# Substitutions in a minibinder against a DUF4760 protein

The target is a DUF4760 domain-containing protein from Gammaproteobacteria.

Target sequence: MDICSWDWGAIATFTGAGVALFISWQWKHQKASEVIANEAKKFIVNLAILQSLQSEIRKIIYESNGYNSANKEIDNFKEIHKLLNDSAIMLGESLKDTAISHYSSTVMAQAIIFEKDIDKYKNGEISLAKIRLIDPNDAKIITDIYIDYALYKKTI

Starting binder sequence: MTLEEYAEKLKKAKTKEEVLAIGKEFLAEKFADAGGNFSDEEYDLLYEFYKYLDKRFTEIEKEEAEQ

In silico complex, binder last:
Amino acid sequence: MDICSWDWGAIATFTGAGVALFISWQWKHQKASEVIANEAKKFIVNLAILQSLQSEIRKIIYESNGYNSANKEIDNFKEIHKLLNDSAIMLGESLKDTAISHYSSTVMAQAIIFEKDIDKYKNGEISLAKIRLIDPNDAKIITDIYIDYALYKKTI
Amino acid sequence: MTLEEYAEKLKKAKTKEEVLAIGKEFLAEKFADAGGNFSDEEYDLLYEFYKYLDKRFTEIEKEEAEQ
């Protein structure tokens, strides 16, 4: 009876299966973290675009003395807001973090209020100066949270 | 329940989870219509409520960080 006849086939089979299971588990975990990081990047970029659009909308209206209503920029704001909402829902459901839930909902509510105030302005109900904006401090807070996920400083 | 009553309820919340639960309760009571066609008064109410919500949430965050 040779030592090679019983050990090496069984050992190679067991070791190979164990490594394959471990690699598959690490790959699934890494993929989930990559999805979160990519979605966090989308949130950060889209929130920055919303803030830039708010400034641009006010600038266009102000510099034209109200003759340009910035309708194309407002429509773009609404479109980007929808993308931000999609990222916020996905990230909120995936991460289940109270700070994320709170600060994401805060900036989302501020975006809704901005859209309503634009409607009030167009109807002559409020002045340009009364249009409420996304608070840059609140935007910074949620952006700083998501930067950690985007840079893989935090993972699932 | 009035905005002032929700503000008092928030002052009694001891955890961030309680604050978020009160937030969900307010939204369910005042803004149940998912269509988003709210009156001017409802938008002003939403704006003011979030001030109270954020105040209590951040107070609890500071308390937790100091421990």

Every structure and binding outcome here is a computed prediction, not a measurement.

## Y47->W

With Y47->W, in helix 3 of the binder, predicted binding is better than for the starting design. The tyrosine rests against target I113 and R132, and the tryptophan keeps both while also reaching target Q110. Its broader ring probably covers more of the surface formed by the isoleucine and the long side chains around it. This mutant becomes the best design so far.

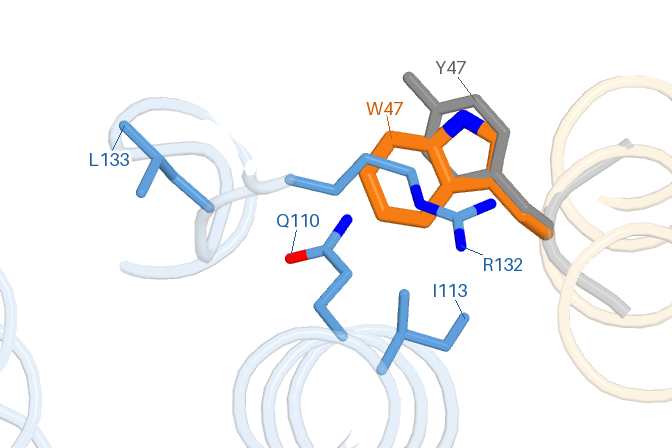
Y47->W, with the old side chain in gray, the new one in orange, and target Q110, I113, R132 and L133 in blue. The close-ups each come from a single predicted structure, whose polar contacts are dashed; only those that persist from model to model count as bonds in the text.

## D54->S

The binder is altered by D54->S in helix 3, and its modelled grip is looser than that of the best design so far. The aspartate forms a hydrogen bond with target H102, which the shorter serine only grazes. Serine does remove a negative charge from near target D138, but the lost bond appears to outweigh that relief. D54 stays.

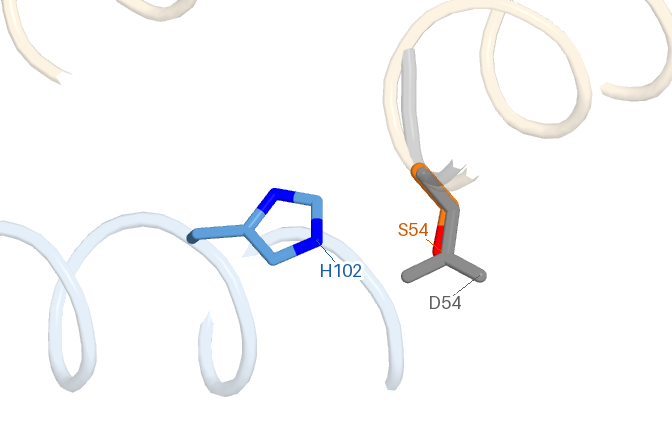
D54->S beside target H102, with the old binder laid onto the new pose.

## F57->H

If F57->H is made in helix 3, binding is expected to be severely compromised. The phenylalanine lies against a helical stretch of the target made of T98, A99, H102 and Y103. Histidine is smaller and more polar, and may fill this site poorly, although the mutant has no reliable modelled placement from which to read new contacts. F57 is kept.

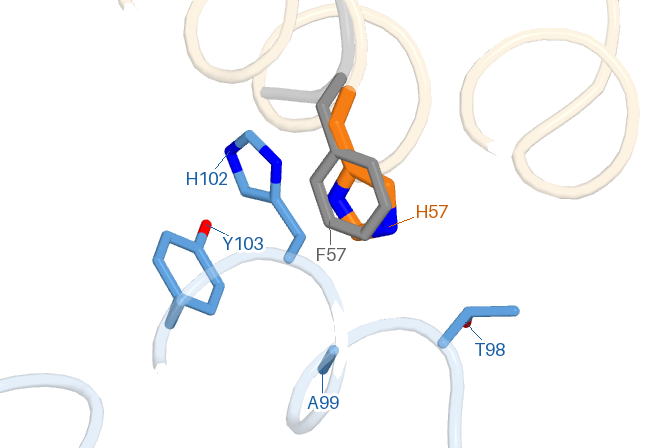
F57->H laid onto the earlier design's pose, with target T98, A99, H102 and Y103.

## E61->D

Introducing E61->D into helix 3 sharply decreases the binder's predicted affinity. The glutamate both leans on target Y103 and forms a hydrogen bond with it. Aspartate has the same charge but is one methylene shorter, which suggests that reach matters here. The mutant's position on the target is too uncertain to confirm this, and E61 remains.

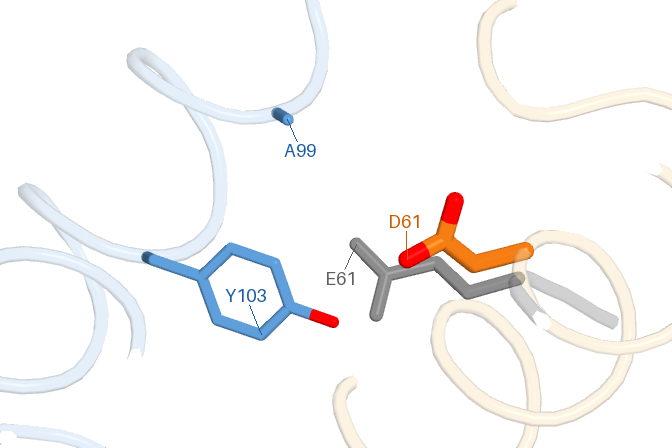
E61->D with target A99 and Y103.

## T58->K

For the binder carrying T58->K in helix 3, computed association is strongly favored over the best design so far. The threonine hardly reaches target Y103, whereas the lysine lies against it and forms a salt bridge with target D138. Both parts of the lysine seem useful: its hydrocarbon chain suits an aromatic ring, and its positive tip suits a carboxylate that also has the binder's acidic D54 nearby. K58 is carried forward with W47.

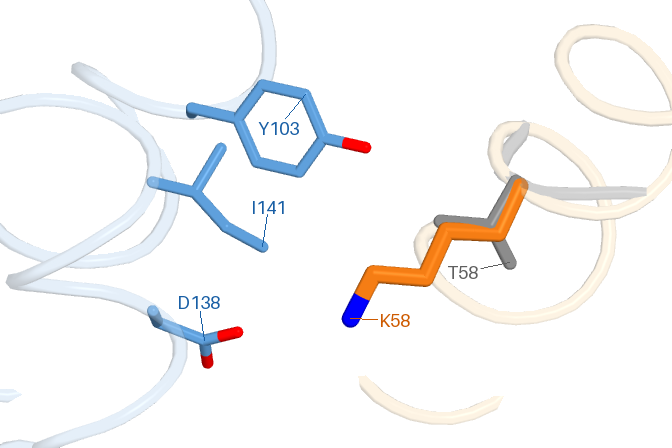
T58->K with target Y103, D138 and I141, the old binder laid onto the new pose.

## L53->F

The L53->F substitution in helix 3 is predicted to leave the binder less able to bind. Leucine and phenylalanine both contact target H102, and in the mutant binder D54 also settles against that histidine. The contacts alone do not explain the decline, though a rigid ring may fit less easily than an aliphatic chain. The substitution is dropped.

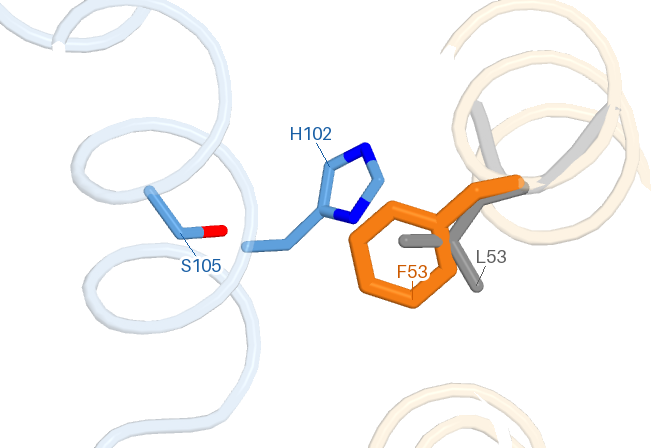
L53->F with target H102 and S105.

## K24->L

With K24->L, in helix 2, predicted binding is far worse. Neither side chain holds a lasting contact with the target, yet the binder sits differently in the mutant model. Exchanging a charged residue for a hydrophobic one may favor another placement, but no direct contact accounts for the loss. K24 is retained.

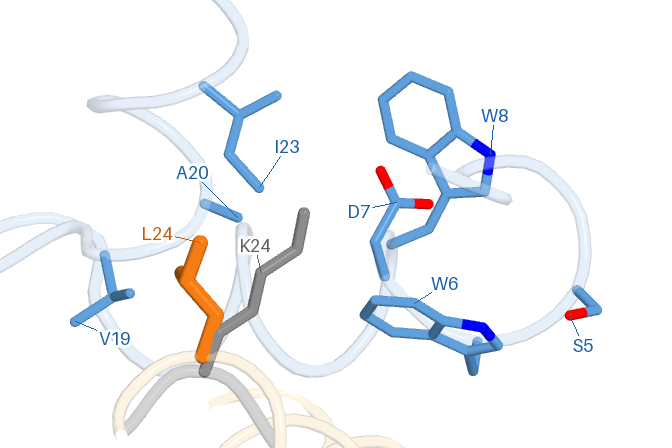
K24->L with target S5, W6, D7, W8, V19, A20 and I23.

## A32->E

A loop of the binder is altered by A32->E, and the modelled grip stays about as it was. Neither alanine nor glutamate engages the target consistently, so the added charge has no evident partner there. The binder shifts here too, which shows that movement in a model need not bring a penalty. The best design so far keeps A32.

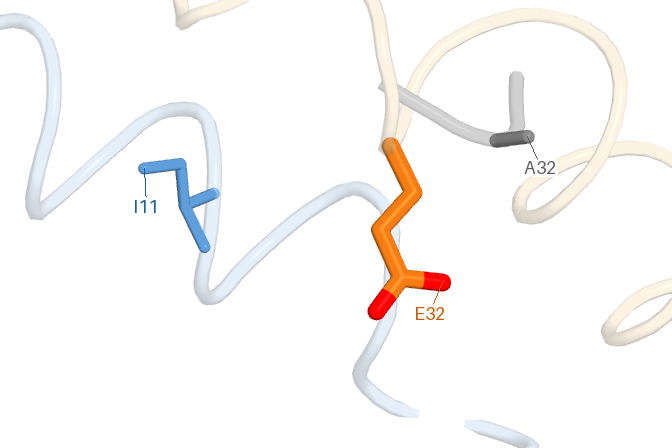
A32->E with target I11.

## E25->S

If E25->S is made in helix 2, binding is expected to suffer. The binder changes position, but residue 25 has no persistent target contact before or after, so the cause is unclear. Serine favors helices less than glutamate does, making an indirect effect on the binder's shape one possibility. E25 stays.

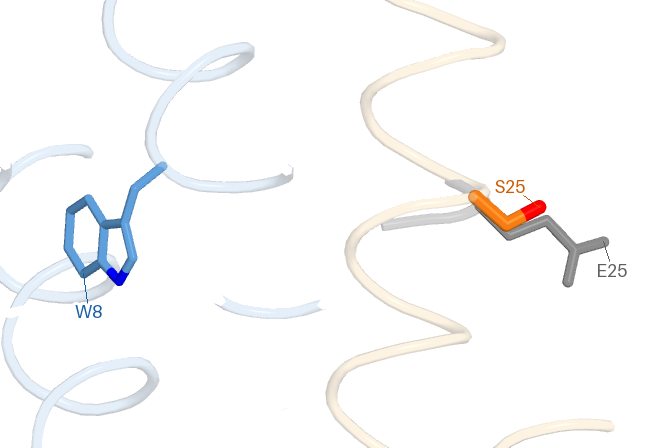
E25->S with target W8.

## K16->M

Introducing K16->M into helix 2 greatly decreases predicted affinity. The lysine rests on target T98, while the methionine only brushes it. The side chains are similar in length, so the loss of the charged amine may matter as well as the diminished contact. K16 is kept.

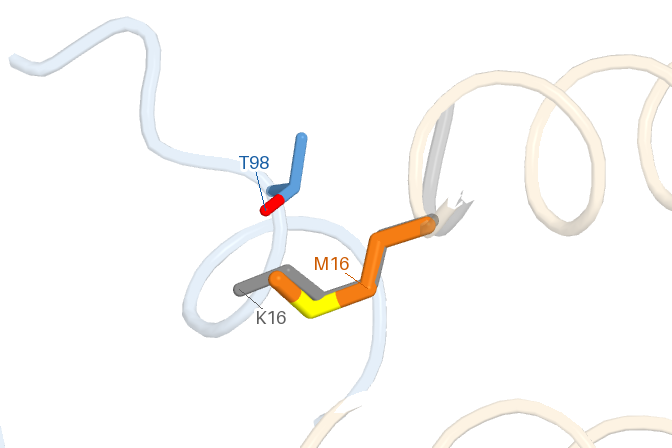
K16->M with target T98.

## F57->Y

For the binder carrying F57->Y, computed association is strongly disfavored relative to the best design so far. The ring still meets target T98, H102 and Y103, and the tyrosine adds hydrogen bonds to T98 and the backbone of A99. However, the phenylalanine's close fit against A99 is gone. The new bonds probably fail to repay the cost of taking a hydroxyl out of water and fitting it into a snug site. F57 remains.

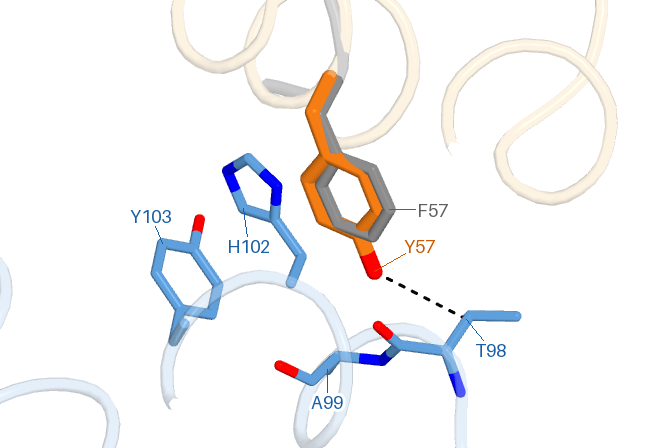
F57->Y with target T98, A99, H102 and Y103.

## L53->K

The L53->K substitution is predicted to leave the binder better able to bind. Lysine preserves the leucine's contact with target H102 and adds a hydrogen bond to it. Elsewhere, binder D54 closes against H102, and binder Y50 loses its hydrogen bond to target S105. Since the same D54 contact appears with the unfavorable phenylalanine at 53, the lysine's own hydrogen bond is the likelier source of the gain. K53 joins W47 and K58 in the best design so far.

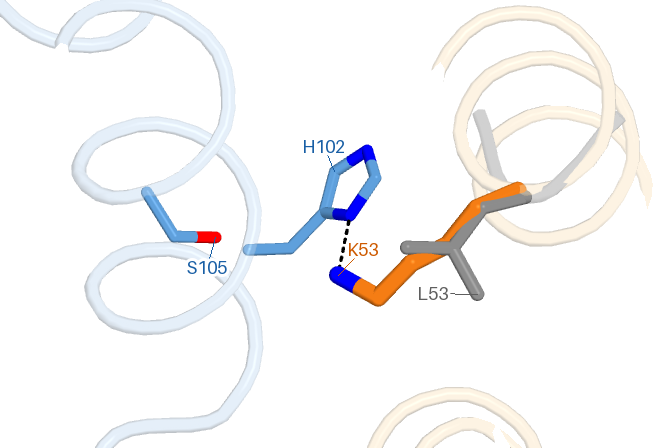
L53->K with target H102 and S105.

## D40->P

With D40->P, early in helix 3, predicted binding is worse. The aspartate forms a salt bridge with target K116 and lies against target K120, while proline retains only a glancing contact with K120. Losing the attraction to this basic patch seems to cost more than is saved by ending the repulsion from nearby target E125. D40 is retained.

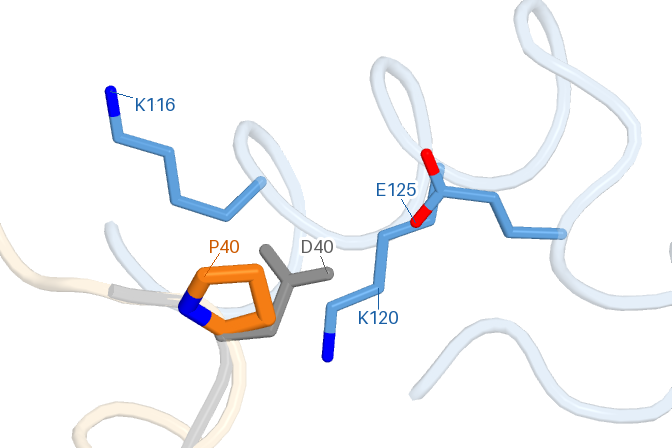
D40->P with target K116, K120 and E125.

## L20->Y

The binder is altered by L20->Y in helix 2, and its modelled grip loosens greatly. In the best design so far, the leucine touches target T98, S101 and H102. Tyrosine keeps T98 and S101 but gives up H102. The disturbance spreads, as binder K16 and E17 come away from T98 and binder D54 no longer presses on H102. The larger ring may be propping this end of the interface apart. L20 stays.

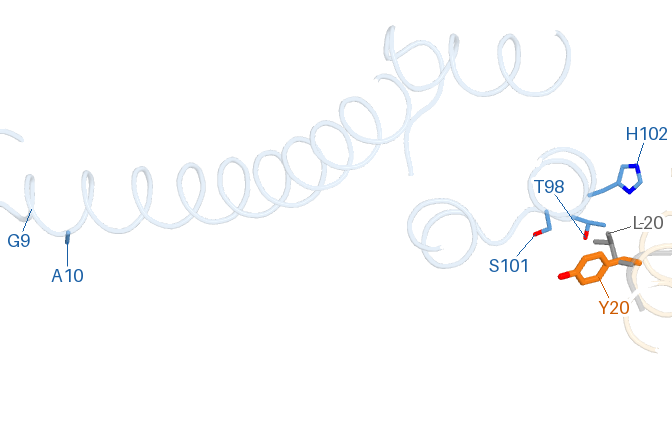
L20->Y with target G9, A10, T98, S101 and H102.

## W47->Y

If W47->Y restores the starting residue, binding is expected to be severely compromised. Tyrosine still meets target I113 and R132, but the contact with Q110 disappears. This mirrors the first mutant and supports the inference that the larger ring's coverage matters, even with K53 and K58 present in the binder. W47 is kept.

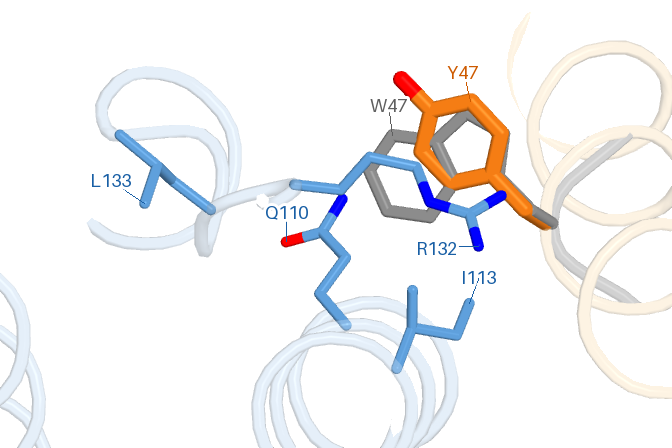
W47->Y with target Q110, I113, R132 and L133.

## F57->Y again

Introducing F57->Y into the binder, which now carries K53, decreases its predicted affinity. As before, tyrosine trades the fit against target A99 for hydrogen bonds to T98 and the A99 backbone. Binder K53 also stops resting against target H102. The penalty is less severe this time, but both backgrounds point to a preference for a nonpolar ring, and F57 remains.

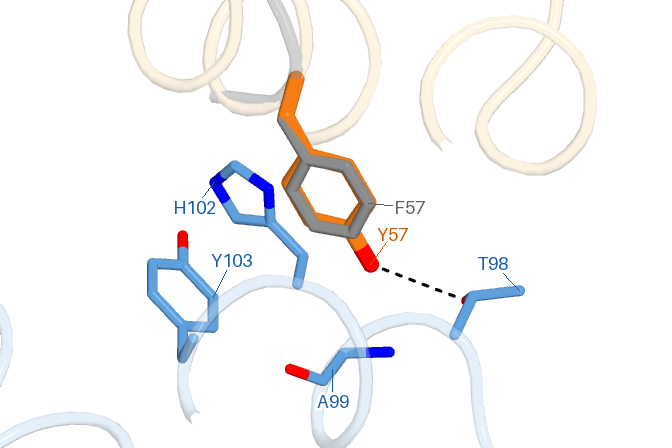
F57->Y with target T98, A99, H102 and Y103.

## K53->Y

For the binder carrying K53->Y, computed association is strongly disfavored relative to the best design so far. Tyrosine touches target H102 without reproducing the lysine's hydrogen bond, and binder D54 loses its close fit against the same histidine. Together with the phenylalanine mutant, this suggests that a flexible hydrogen-bond donor serves position 53 better than an aromatic ring. K53 is retained.

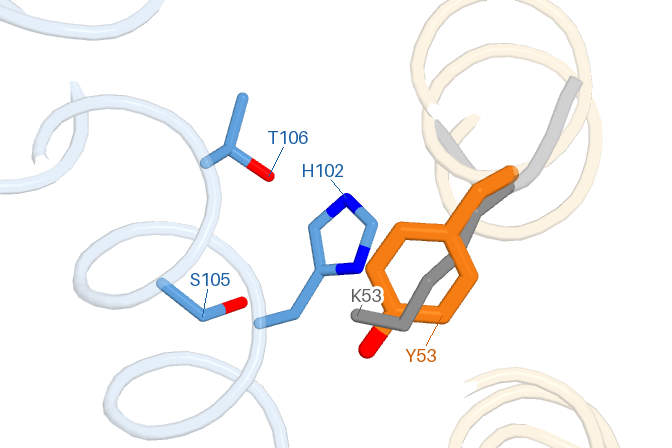
K53->Y with target H102, S105 and T106.

## K16->Y

The K16->Y substitution is predicted to leave the binder far less able to bind. Tyrosine lies against target T98 as lysine does, so the contacts do not explain the result. Methionine and tyrosine both remove a positive charge, which may be the common cause, although the lysine shows no salt bridge to the target. K16 stays.

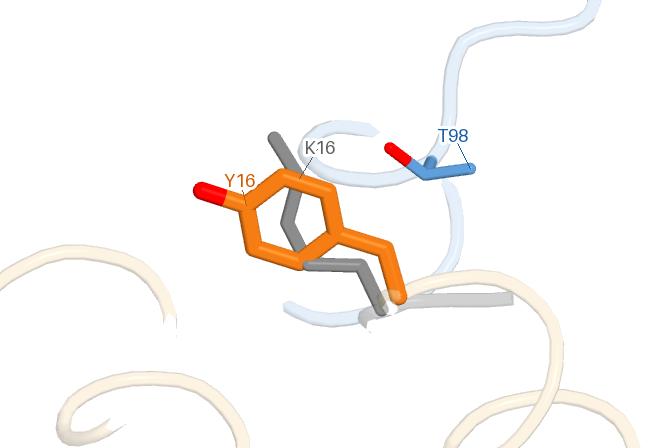
K16->Y with target T98.

## L46->F

With L46->F, in helix 3, predicted binding is far worse. The leucine makes a hydrophobic contact with target I113. Phenylalanine is also nonpolar but may be too bulky for the space, a tentative reading because the mutant cannot be placed on the target with confidence. L46 is kept.

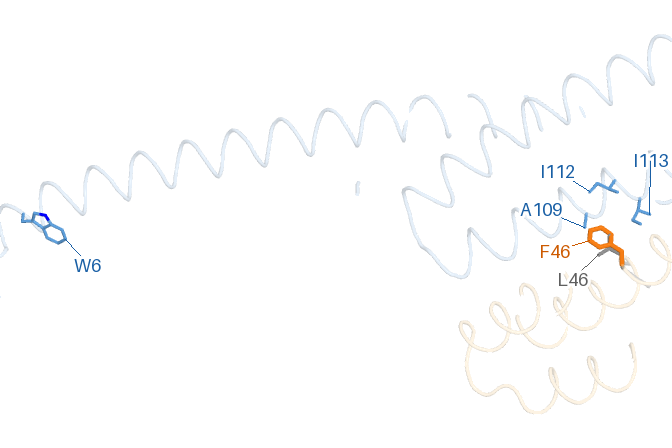
L46->F with target W6, A109, I112 and I113.

## The final design

The best design overall carries Y47->W, L53->K and T58->K, all in helix 3. It is predicted to bind far better than the starting design, and its interface is modelled with confidence.

Final binder sequence: MTLEEYAEKLKKAKTKEEVLAIGKEFLAEKFADAGGNFSDEEYDLLWEFYKYKDKRFKEIEKEEAEQ

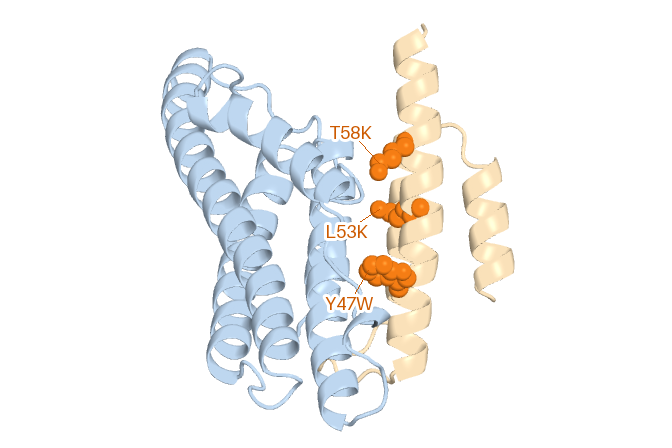
The whole final complex, with the target in pale blue, the binder in pale orange, and the side chains that differ from the start as orange spheres.

## What the target wants from a binder

The predictions favor a binder helix laid along the target's helical surface from T98 to K120. At one end, acidic binder residues at 40 and 44 pair with target K116, K120 and R132. In the middle, the favored residues are leucine at 46, against target I113, and tryptophan at 47, spanning Q110, I113 and R132. Binder Y43 and Y50 extend this packing, though they, like D44, are not varied here.

At the other end, the predictions favor a nonpolar phenylalanine at 57 surrounded by polar side chains long enough to reach their partners. Binder K53 and D54 form hydrogen bonds with target H102, binder E61 does so with target Y103, and binder K58 lies against Y103 while pairing with target D138. Helix 2 supports this region with lysine at 16 and leucine at 20, both against target T98.

The models disfavor the aromatic replacements tried at 16, 20, 46 and 53, more polar rings at 57, methionine at 16, proline at 40, and smaller side chains at 47, 54 and 61. They also favor keeping binder K24 and E25, although neither has a lasting target contact. An added hydrogen bond appears to help when the residue keeps its existing packing, as at 53, but not when it gives some up, as at 57.